Designing a minibinder against ribonuclease VapC

Target, ribonuclease VapC from Actinomycetes: MIVVDTGPLVAAALSGDTNHNRCVELFTSLHLNAEQLIVPAFVVTEVCFLLEREGGPKLEAGFVRSLAVGDFVVAQADAAALDRIAELISKYADLPLGLVDASVVALAEQLGVQEIATLDRRHFSVVRPHHVNAFTLLP

Starting binder, 78 residues: QFVLAHLTFENARRMFQRLMAELEAAGDDPRAQRKFRRQLERLFALAQNMPLSDRERAELERLDRRFDRLVARIARRQ

The predicted pose of the binder on its target:
Amino acid sequence: MIVVDTGPLVAAALSGDTNHNRCVELFTSLHLNAEQLIVPAFVVTEVCFLLEREGGPKLEAGFVRSLAVGDFVVAQADAAALDRIAELISKYADLPLGLVDASVVALAEQLGVQEIATLDRRHFSVVRPHHVNAFTLLP
Amino acid sequence: QFVLAHLTFENARRMFQRLMAELEAAGDDPRAQRKFRRQLERLFALAQNMPLSDRERAELERLDRRFDRLVARIARRQ
Repeated sequence: MIVVDTGPLVAAALSGDTNHNRCVELFTSLHLNAEQLIVPAFVVTEVCFLLEREGGPKLEAGFVRSLAVGDFVVAQADAAALDRIAELISKYADLPLGLVDASVVALAEQLGVQEIATLDRRHFSVVRPHHVNAFTLLP
Repeated sequence: QFVLAHLTFENARRMFQRLMAELEAAGDDPRAQRKFRRQLERLFALAQNMPLSDRERAELERLDRRFDRLVARIARRQ
């Protein structure tokens, strides 16, 4: 079980992205391992915004279709997760840790997930989750 | 669907080569052998669904034969 951030999804979907090949290979490897991929609902919204802007509505629709067929599990933040998200934003205000990154942390804690797929190694190396000593960052 | 929408044959070819090297390096570890063999089988299944040129399909067939030879070689060591 792996929680997925915005960066790798956008990079894998945009052929011109500097990290495109790395992220396509990451998701292919995770598929070959039959890994369960959890995408926070806030991440879905951010990916859709970026794909529509950078690649157009056909690319955005393709990503949404991949959610519909179960390539990813979309995770909603319940009241407890939203309280934790608010706490994380306040705790890491100097970083800063934004809503989307805080949702990745909070949902990983709630689900007991140590592995995060992200291109933002700086933010996710600094954040101290409650459930493990440190996140394992992919790729 | 996500992977198939974005995977190219060149990506897949590099991954085939890497996974075959890992399978060979697994030595006498049957758990590692089963893991990498299963991954290779899944990658071949993905590649068969890709829109491949005649040249790319011929290369996929060569990779498949190379995989079969590797599996046979490992079985002889058992």

The site on the target is mostly helical. It includes a largely nonpolar patch (Leu9, Ala12, Ala13, Phe27, Leu59, Phe63 and Phe72) with Ser66 and Asp71 nearby, and a stretch from His20 to Asn33 that mixes polar and nonpolar side chains. The binder faces it with three helices. All structures and binding effects here come from computation, with nothing measured. Each step mutates the working design, the best one found up to that point.

The first step is L46N, in the binder's third helix, where Leu46 rests against target His31. It yields a binder predicted to grip the target less firmly than the starting design. Asn46 only grazes target His31 and Leu32. A small polar side chain probably covers this spot less well, and asparagine is also a poorer helix former. Leucine stays.

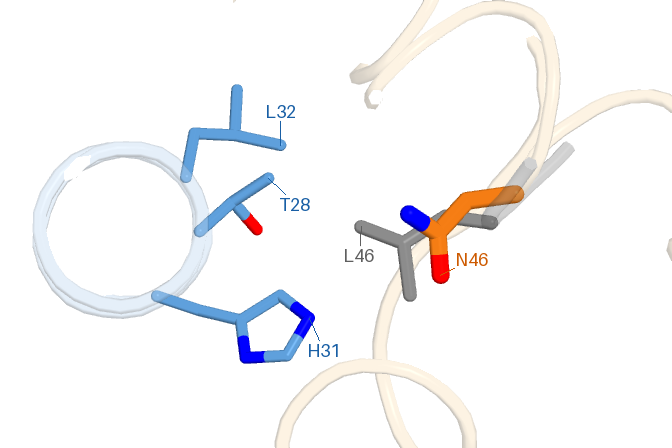
L46N beside target Thr28, His31 and Leu32, with the old side chain in gray, the new one in orange and target residues in blue. Each close-up shows one of several predicted models, with close polar atoms joined by dashes; a bond that most other predictions lack is treated as absent in the text.

Next comes M15L, in the second helix. Binder Met15 lies across target Glu25, Thr28 and Ser29. With this mutation, the modelled association seems to deteriorate. Leu15 keeps only Thr28, which suggests that being nonpolar is not enough here and that the side chain's shape must also suit the surface. Methionine is retained.

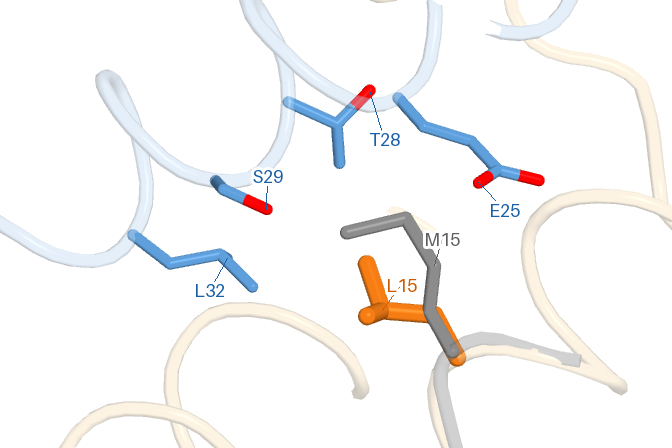
M15L with target Glu25, Thr28, Ser29 and Leu32.

F2L changes the first helix, where binder Phe2 sits among target Leu9, Ala12, Phe27, Phe63, Ser66 and Phe72 and makes a backbone hydrogen bond to Asp71. The mutation is a predicted setback for binding and is dropped. Leu2 preserves the hydrogen bond and still meets target Phe27 and Phe72, but loses the rest. It is probably too small to fill this pocket.

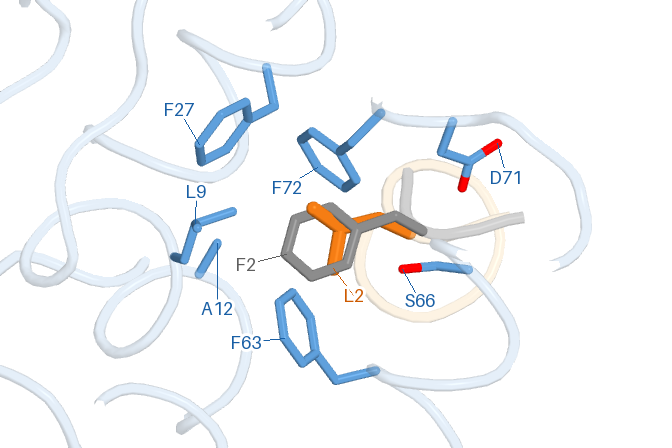
F2L among target Leu9, Ala12, Phe27, Phe63, Ser66, Asp71 and Phe72.

The next step pairs L7Y with R42M. Binder Leu7, in the loop after the first helix, touches target Val24 and Thr28. Binder Arg42, in the third helix, leans on target Leu32 and hydrogen bonds to its backbone. The pair is predicted to weaken binding greatly and is discarded. The binder can no longer be placed reliably on the target, so there are no new contacts to read. Tyrosine may crowd the loop, and methionine cannot make arginine's hydrogen bond, but the two effects cannot be separated.

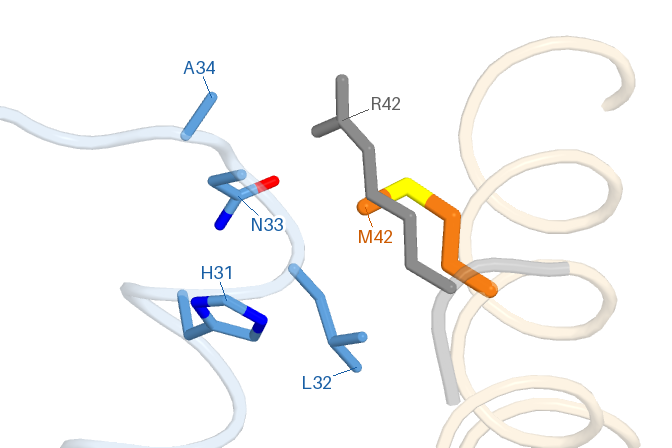
R42M with target His31, Leu32, Asn33 and Ala34.

H6F replaces a first-helix histidine that touches target Ala12 and Ala13. It yields a binder expected to grip the target more firmly, and it enters the working design. Phe6 keeps Ala13 and reaches target Leu59, while binder Phe2 shifts toward Ala13 and Leu59 and away from Leu9. A larger, less polar ring seems a better match for this hydrophobic surface.

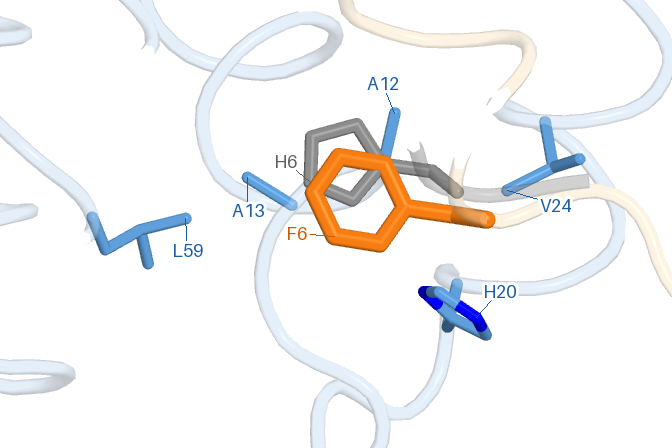
H6F near target Ala12, Ala13, His20, Val24 and Leu59.

L4F and N11Q are tried together. Binder Leu4 contacts target Thr28 and His31, and binder Asn11, in the second helix, hydrogen bonds to target Asn21 and Glu25. With both mutations, the computed association seems to deteriorate, so neither is kept. Phe4 has the same partners as leucine, but Gln11 loses the hydrogen bonds, and the salt bridge from binder Arg18 to target Glu25 also goes. Glutamine may be too long to position its amide well, though Phe4 could share the blame.

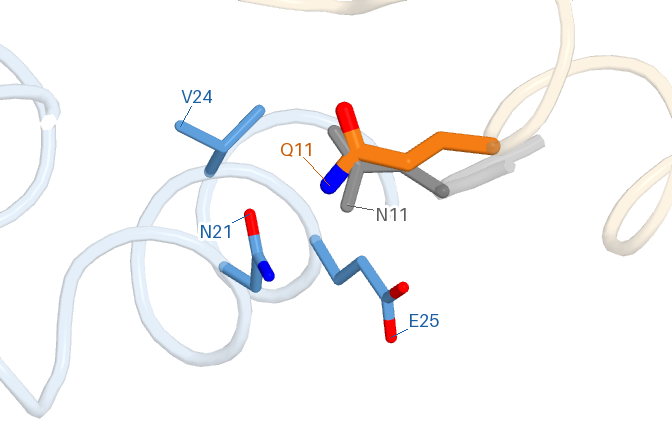
N11Q with target Asn21, Val24 and Glu25.

F2W returns to the pocket, where binder Phe2 now touches target Ala13, Leu59, Gly62, Phe63 and Ser66. Introduced into this binder, it is a predicted improvement and is carried forward. Trp2 gives up Leu59 and Gly62 but spans target Leu9, Ala12, Ala13, Phe27, Phe63, Ser66, Asp71 and Phe72, with the backbone hydrogen bond to Asp71 intact. The order of leucine, phenylalanine and tryptophan suggests that this pocket rewards a large aromatic surface.

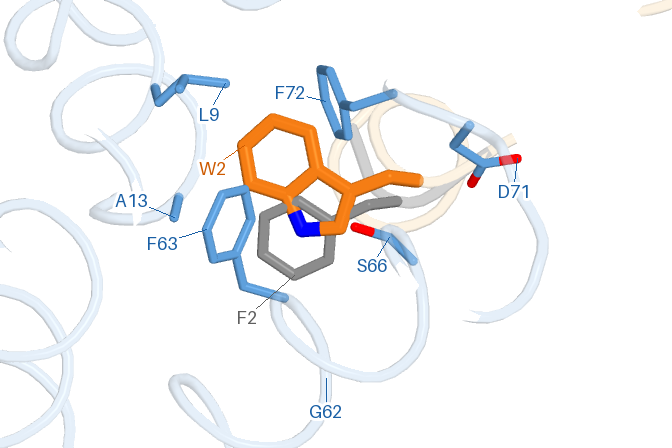
F2W among target Leu9, Ala13, Gly62, Phe63, Ser66, Asp71 and Phe72.

F6L alters the neighbouring ring, which at this point covers target Ala12, Ala13 and Leu59. It is predicted to weaken binding sharply, and phenylalanine stays. Leu6 touches target Ala12 and Val24 but loses Ala13 and Leu59. Like the original histidine, it fails to reach Leu59, so the position probably needs a broad ring as well as nonpolar character.

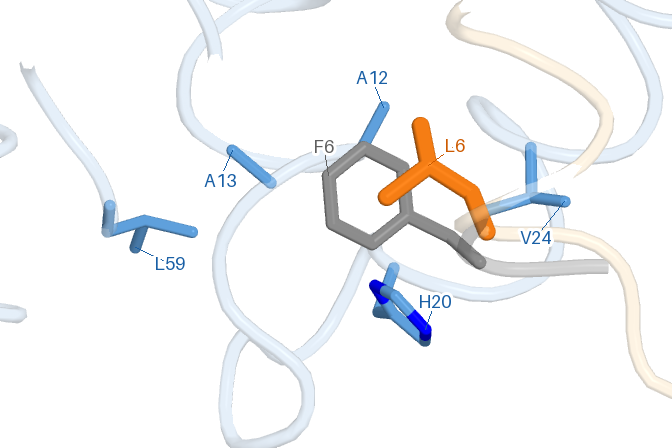
F6L near target Ala12, Ala13, His20, Val24 and Leu59.

M15Q puts an amide where binder Met15 covers target Glu25, Thr28 and Ser29. The resulting binder is predicted to grip far less firmly and is set aside. Gln15 merely brushes Glu25 and Ser29, and binder Asn11 loses its hydrogen bond to target Asn21. Glutamine is about as long as methionine, so polarity is the likely problem: an amide is costly to shield from water unless it finds good partners.

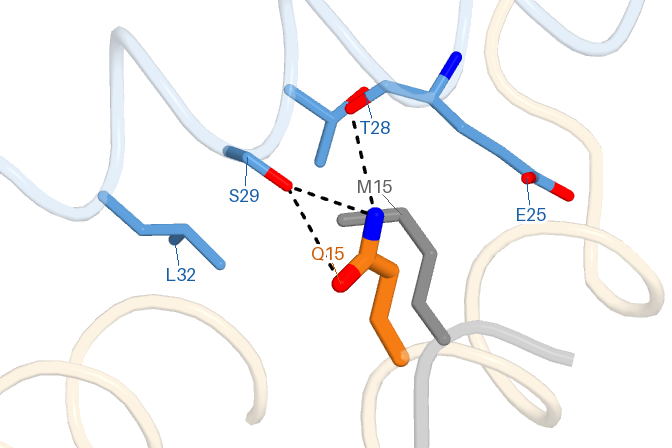
M15Q with target Glu25, Thr28, Ser29 and Leu32.

N11D changes only the binder asparagine that bonds to target Asn21 and Glu25. The modelled association seems to deteriorate greatly, so Asn11 remains. Asp11 makes neither hydrogen bond and touches just target Val24. Aspartate has almost the same shape as asparagine, but it lacks the side-chain donor and brings a negative charge near Glu25, which probably repels it.

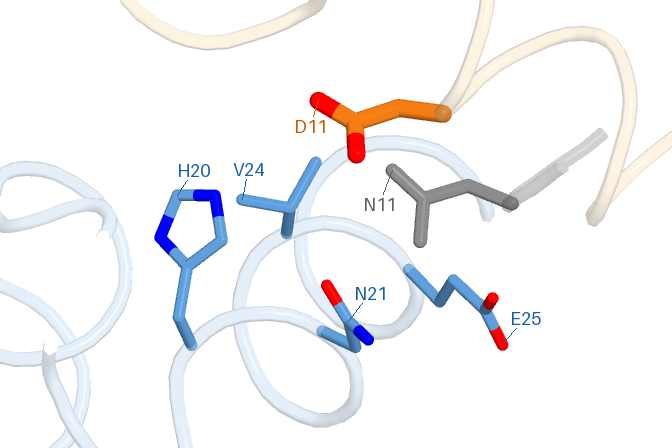
N11D with target His20, Asn21, Val24 and Glu25.

The following step combines N11Y, at that same hydrogen-bonding position, with L43F, where the binder's third helix meets target Leu32. Together they are a major predicted setback and are rejected. No dependable bound arrangement emerges. Either ring could be too bulky for its place, and tyrosine is unlikely to reproduce the bonds of a short amide, but the step cannot show which mutation matters.

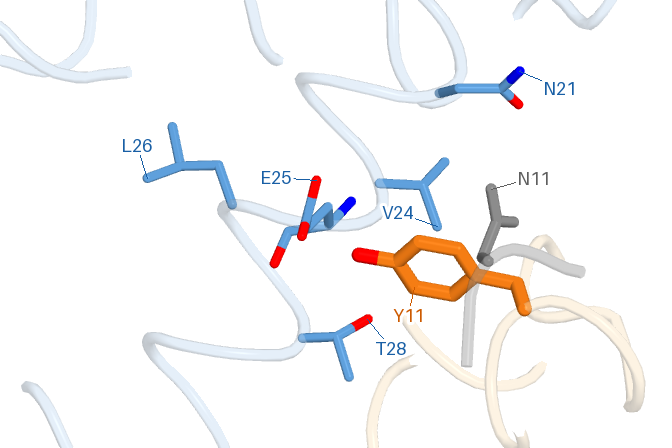
N11Y with target Asn21, Val24, Glu25, Leu26 and Thr28.

L46Y revisits binder Leu46, which by now only skims target Thr28, His31 and Leu32. It is predicted to leave binding about unchanged, and the working design keeps leucine. Tyr46 makes no lasting contact with the target. The position appears peripheral at this stage. The earlier cost of asparagine may reflect the closer contact in the starting design, or an effect on the helix itself.

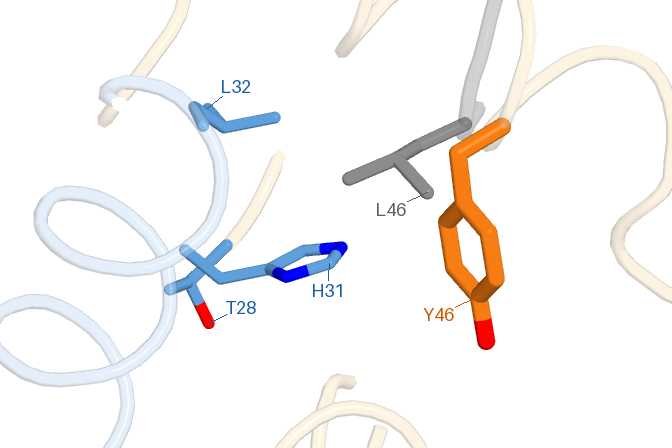
L46Y near target Thr28, His31 and Leu32.

M15I arrives with Q39M. Binder Met15 still lies over target Glu25, Thr28 and Ser29, and binder Gln39, in the third helix, touches target Leu32. The pair yields a binder predicted to grip more firmly, and both mutations join the working design. Ile15 holds Glu25 and Thr28, while Met39 stretches along Ser29, Leu32 and Asn33. Binder Arg18 trades its salt bridge with target Glu25 for a hydrogen bond to Ser29. The two nonpolar side chains may share this helix face more effectively, though neither can be credited alone.

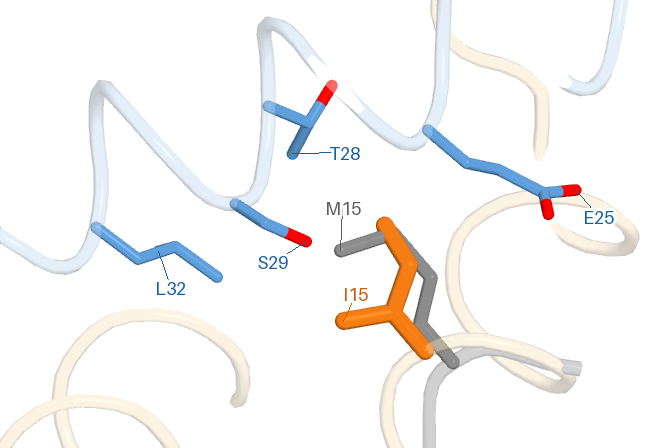
M15I with target Glu25, Thr28, Ser29 and Leu32.

F6Y adds a hydroxyl to the binder ring that covers target Ala12, Ala13 and Leu59. The computed association seems to hold, and with no clear gain Phe6 is kept. Tyr6 lets go of Ala12 but retains Ala13 and Leu59. This fits the idea that the ring's reach to Leu59 matters, with the hydroxyl tolerated.

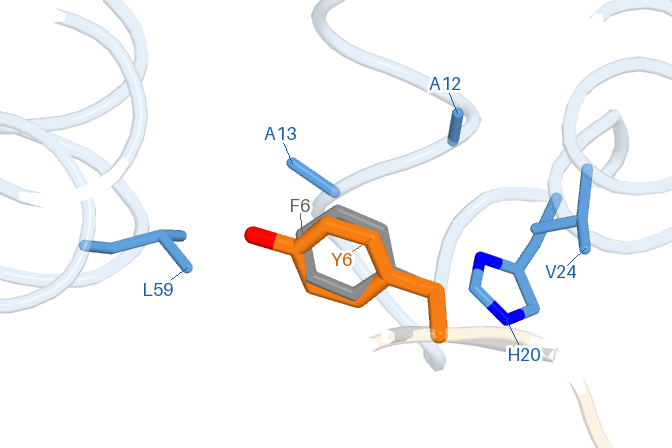
F6Y near target Ala12, Ala13, His20, Val24 and Leu59.

A5S and I15V form the next step. Binder Ala5 has no persistent target contact, and binder Ile15 touches target Glu25 and Thr28. The pair is predicted to be roughly neutral for binding and is not adopted. Ser5 also stays clear of the target, and Val15 keeps only Glu25. Binder Trp2 shifts toward target Leu51 and Gly62 and away from Leu9, Ala12 and Phe27. Valine, branched near the backbone like isoleucine, seems an adequate substitute, at least alongside Ser5.

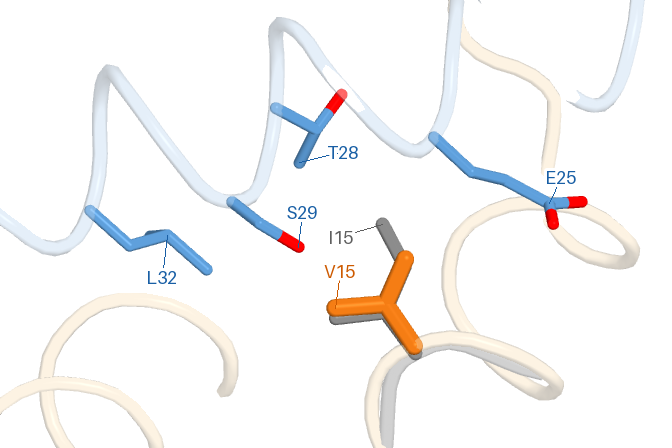
I15V with target Glu25, Thr28, Ser29 and Leu32.

I15N again replaces the binder isoleucine lying against target Glu25 and Thr28. It is predicted to weaken binding greatly, and isoleucine stays. Asn15 gains a hydrogen bond to Glu25 but gives up the nonpolar contacts, and binder Asn11 loses its bonds to target Asn21 and Glu25. As with glutamine, an amide here appears to unsettle the neighbouring polar contacts, and the new bond does not compensate.

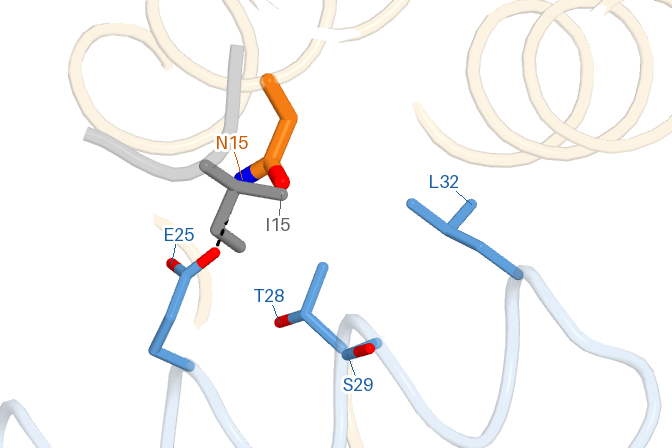
I15N with target Glu25, Thr28, Ser29 and Leu32.

L7Q changes the loop, where binder Leu7 rests on target Thr28. It yields a binder expected to grip far less firmly and is not kept. Gln7 finds no stable partner on the target. Binder Gln1 also loses target His31 and Asp71, and binder Trp2 loses Ala13. Leucine may help seat the whole first helix, which would explain why so modest a contact matters.

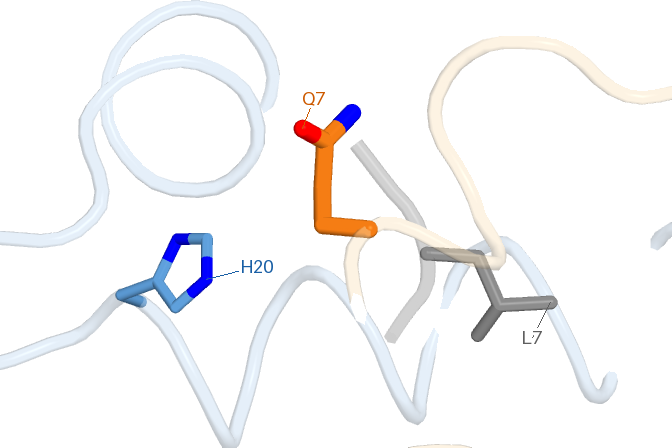
L7Q near target His20, with the old binder laid onto the new pose.

The best design overall carries F2W, H6F, M15I and Q39M. It is predicted to bind far better than the starting design, and its interface is modelled with confidence.

Final binder: QWVLAFLTFENARRIFQRLMAELEAAGDDPRAQRKFRRMLERLFALAQNMPLSDRERAELERLDRRFDRLVARIARRQ

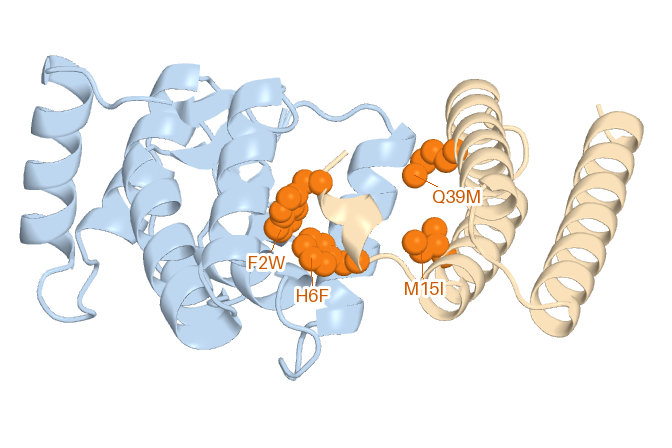
The whole final complex, with the target in pale blue, the binder in pale orange and the side chains that differ from the start as orange spheres.

The predictions favor a binder anchored by aromatic side chains on the target's nonpolar patch. Binder position 2 does best with tryptophan, filling the pocket around target Phe27, Phe63 and Phe72 while its backbone bonds to Asp71. Position 6 favors phenylalanine or tyrosine reaching target Ala13 and Leu59, and position 7 favors leucine against target Thr28.

Along the target's mixed helix, they favor asparagine at binder position 11, bonded to target Asn21 and Glu25, with binder Arg14 forming a salt bridge to Glu25. Position 15 suits a nonpolar side chain that stays against target Glu25, with isoleucine, paired with methionine at 39, in the best design. Binder Met39, Arg42 and Leu43 gather around target Leu32, although their individual contributions are untested. The substitutions to avoid, on these predictions, are leucine at binder positions 2, 6 and 15, glutamine at 7, either amide at 15, a negative charge at 11 and, at least in the starting design, asparagine at 46.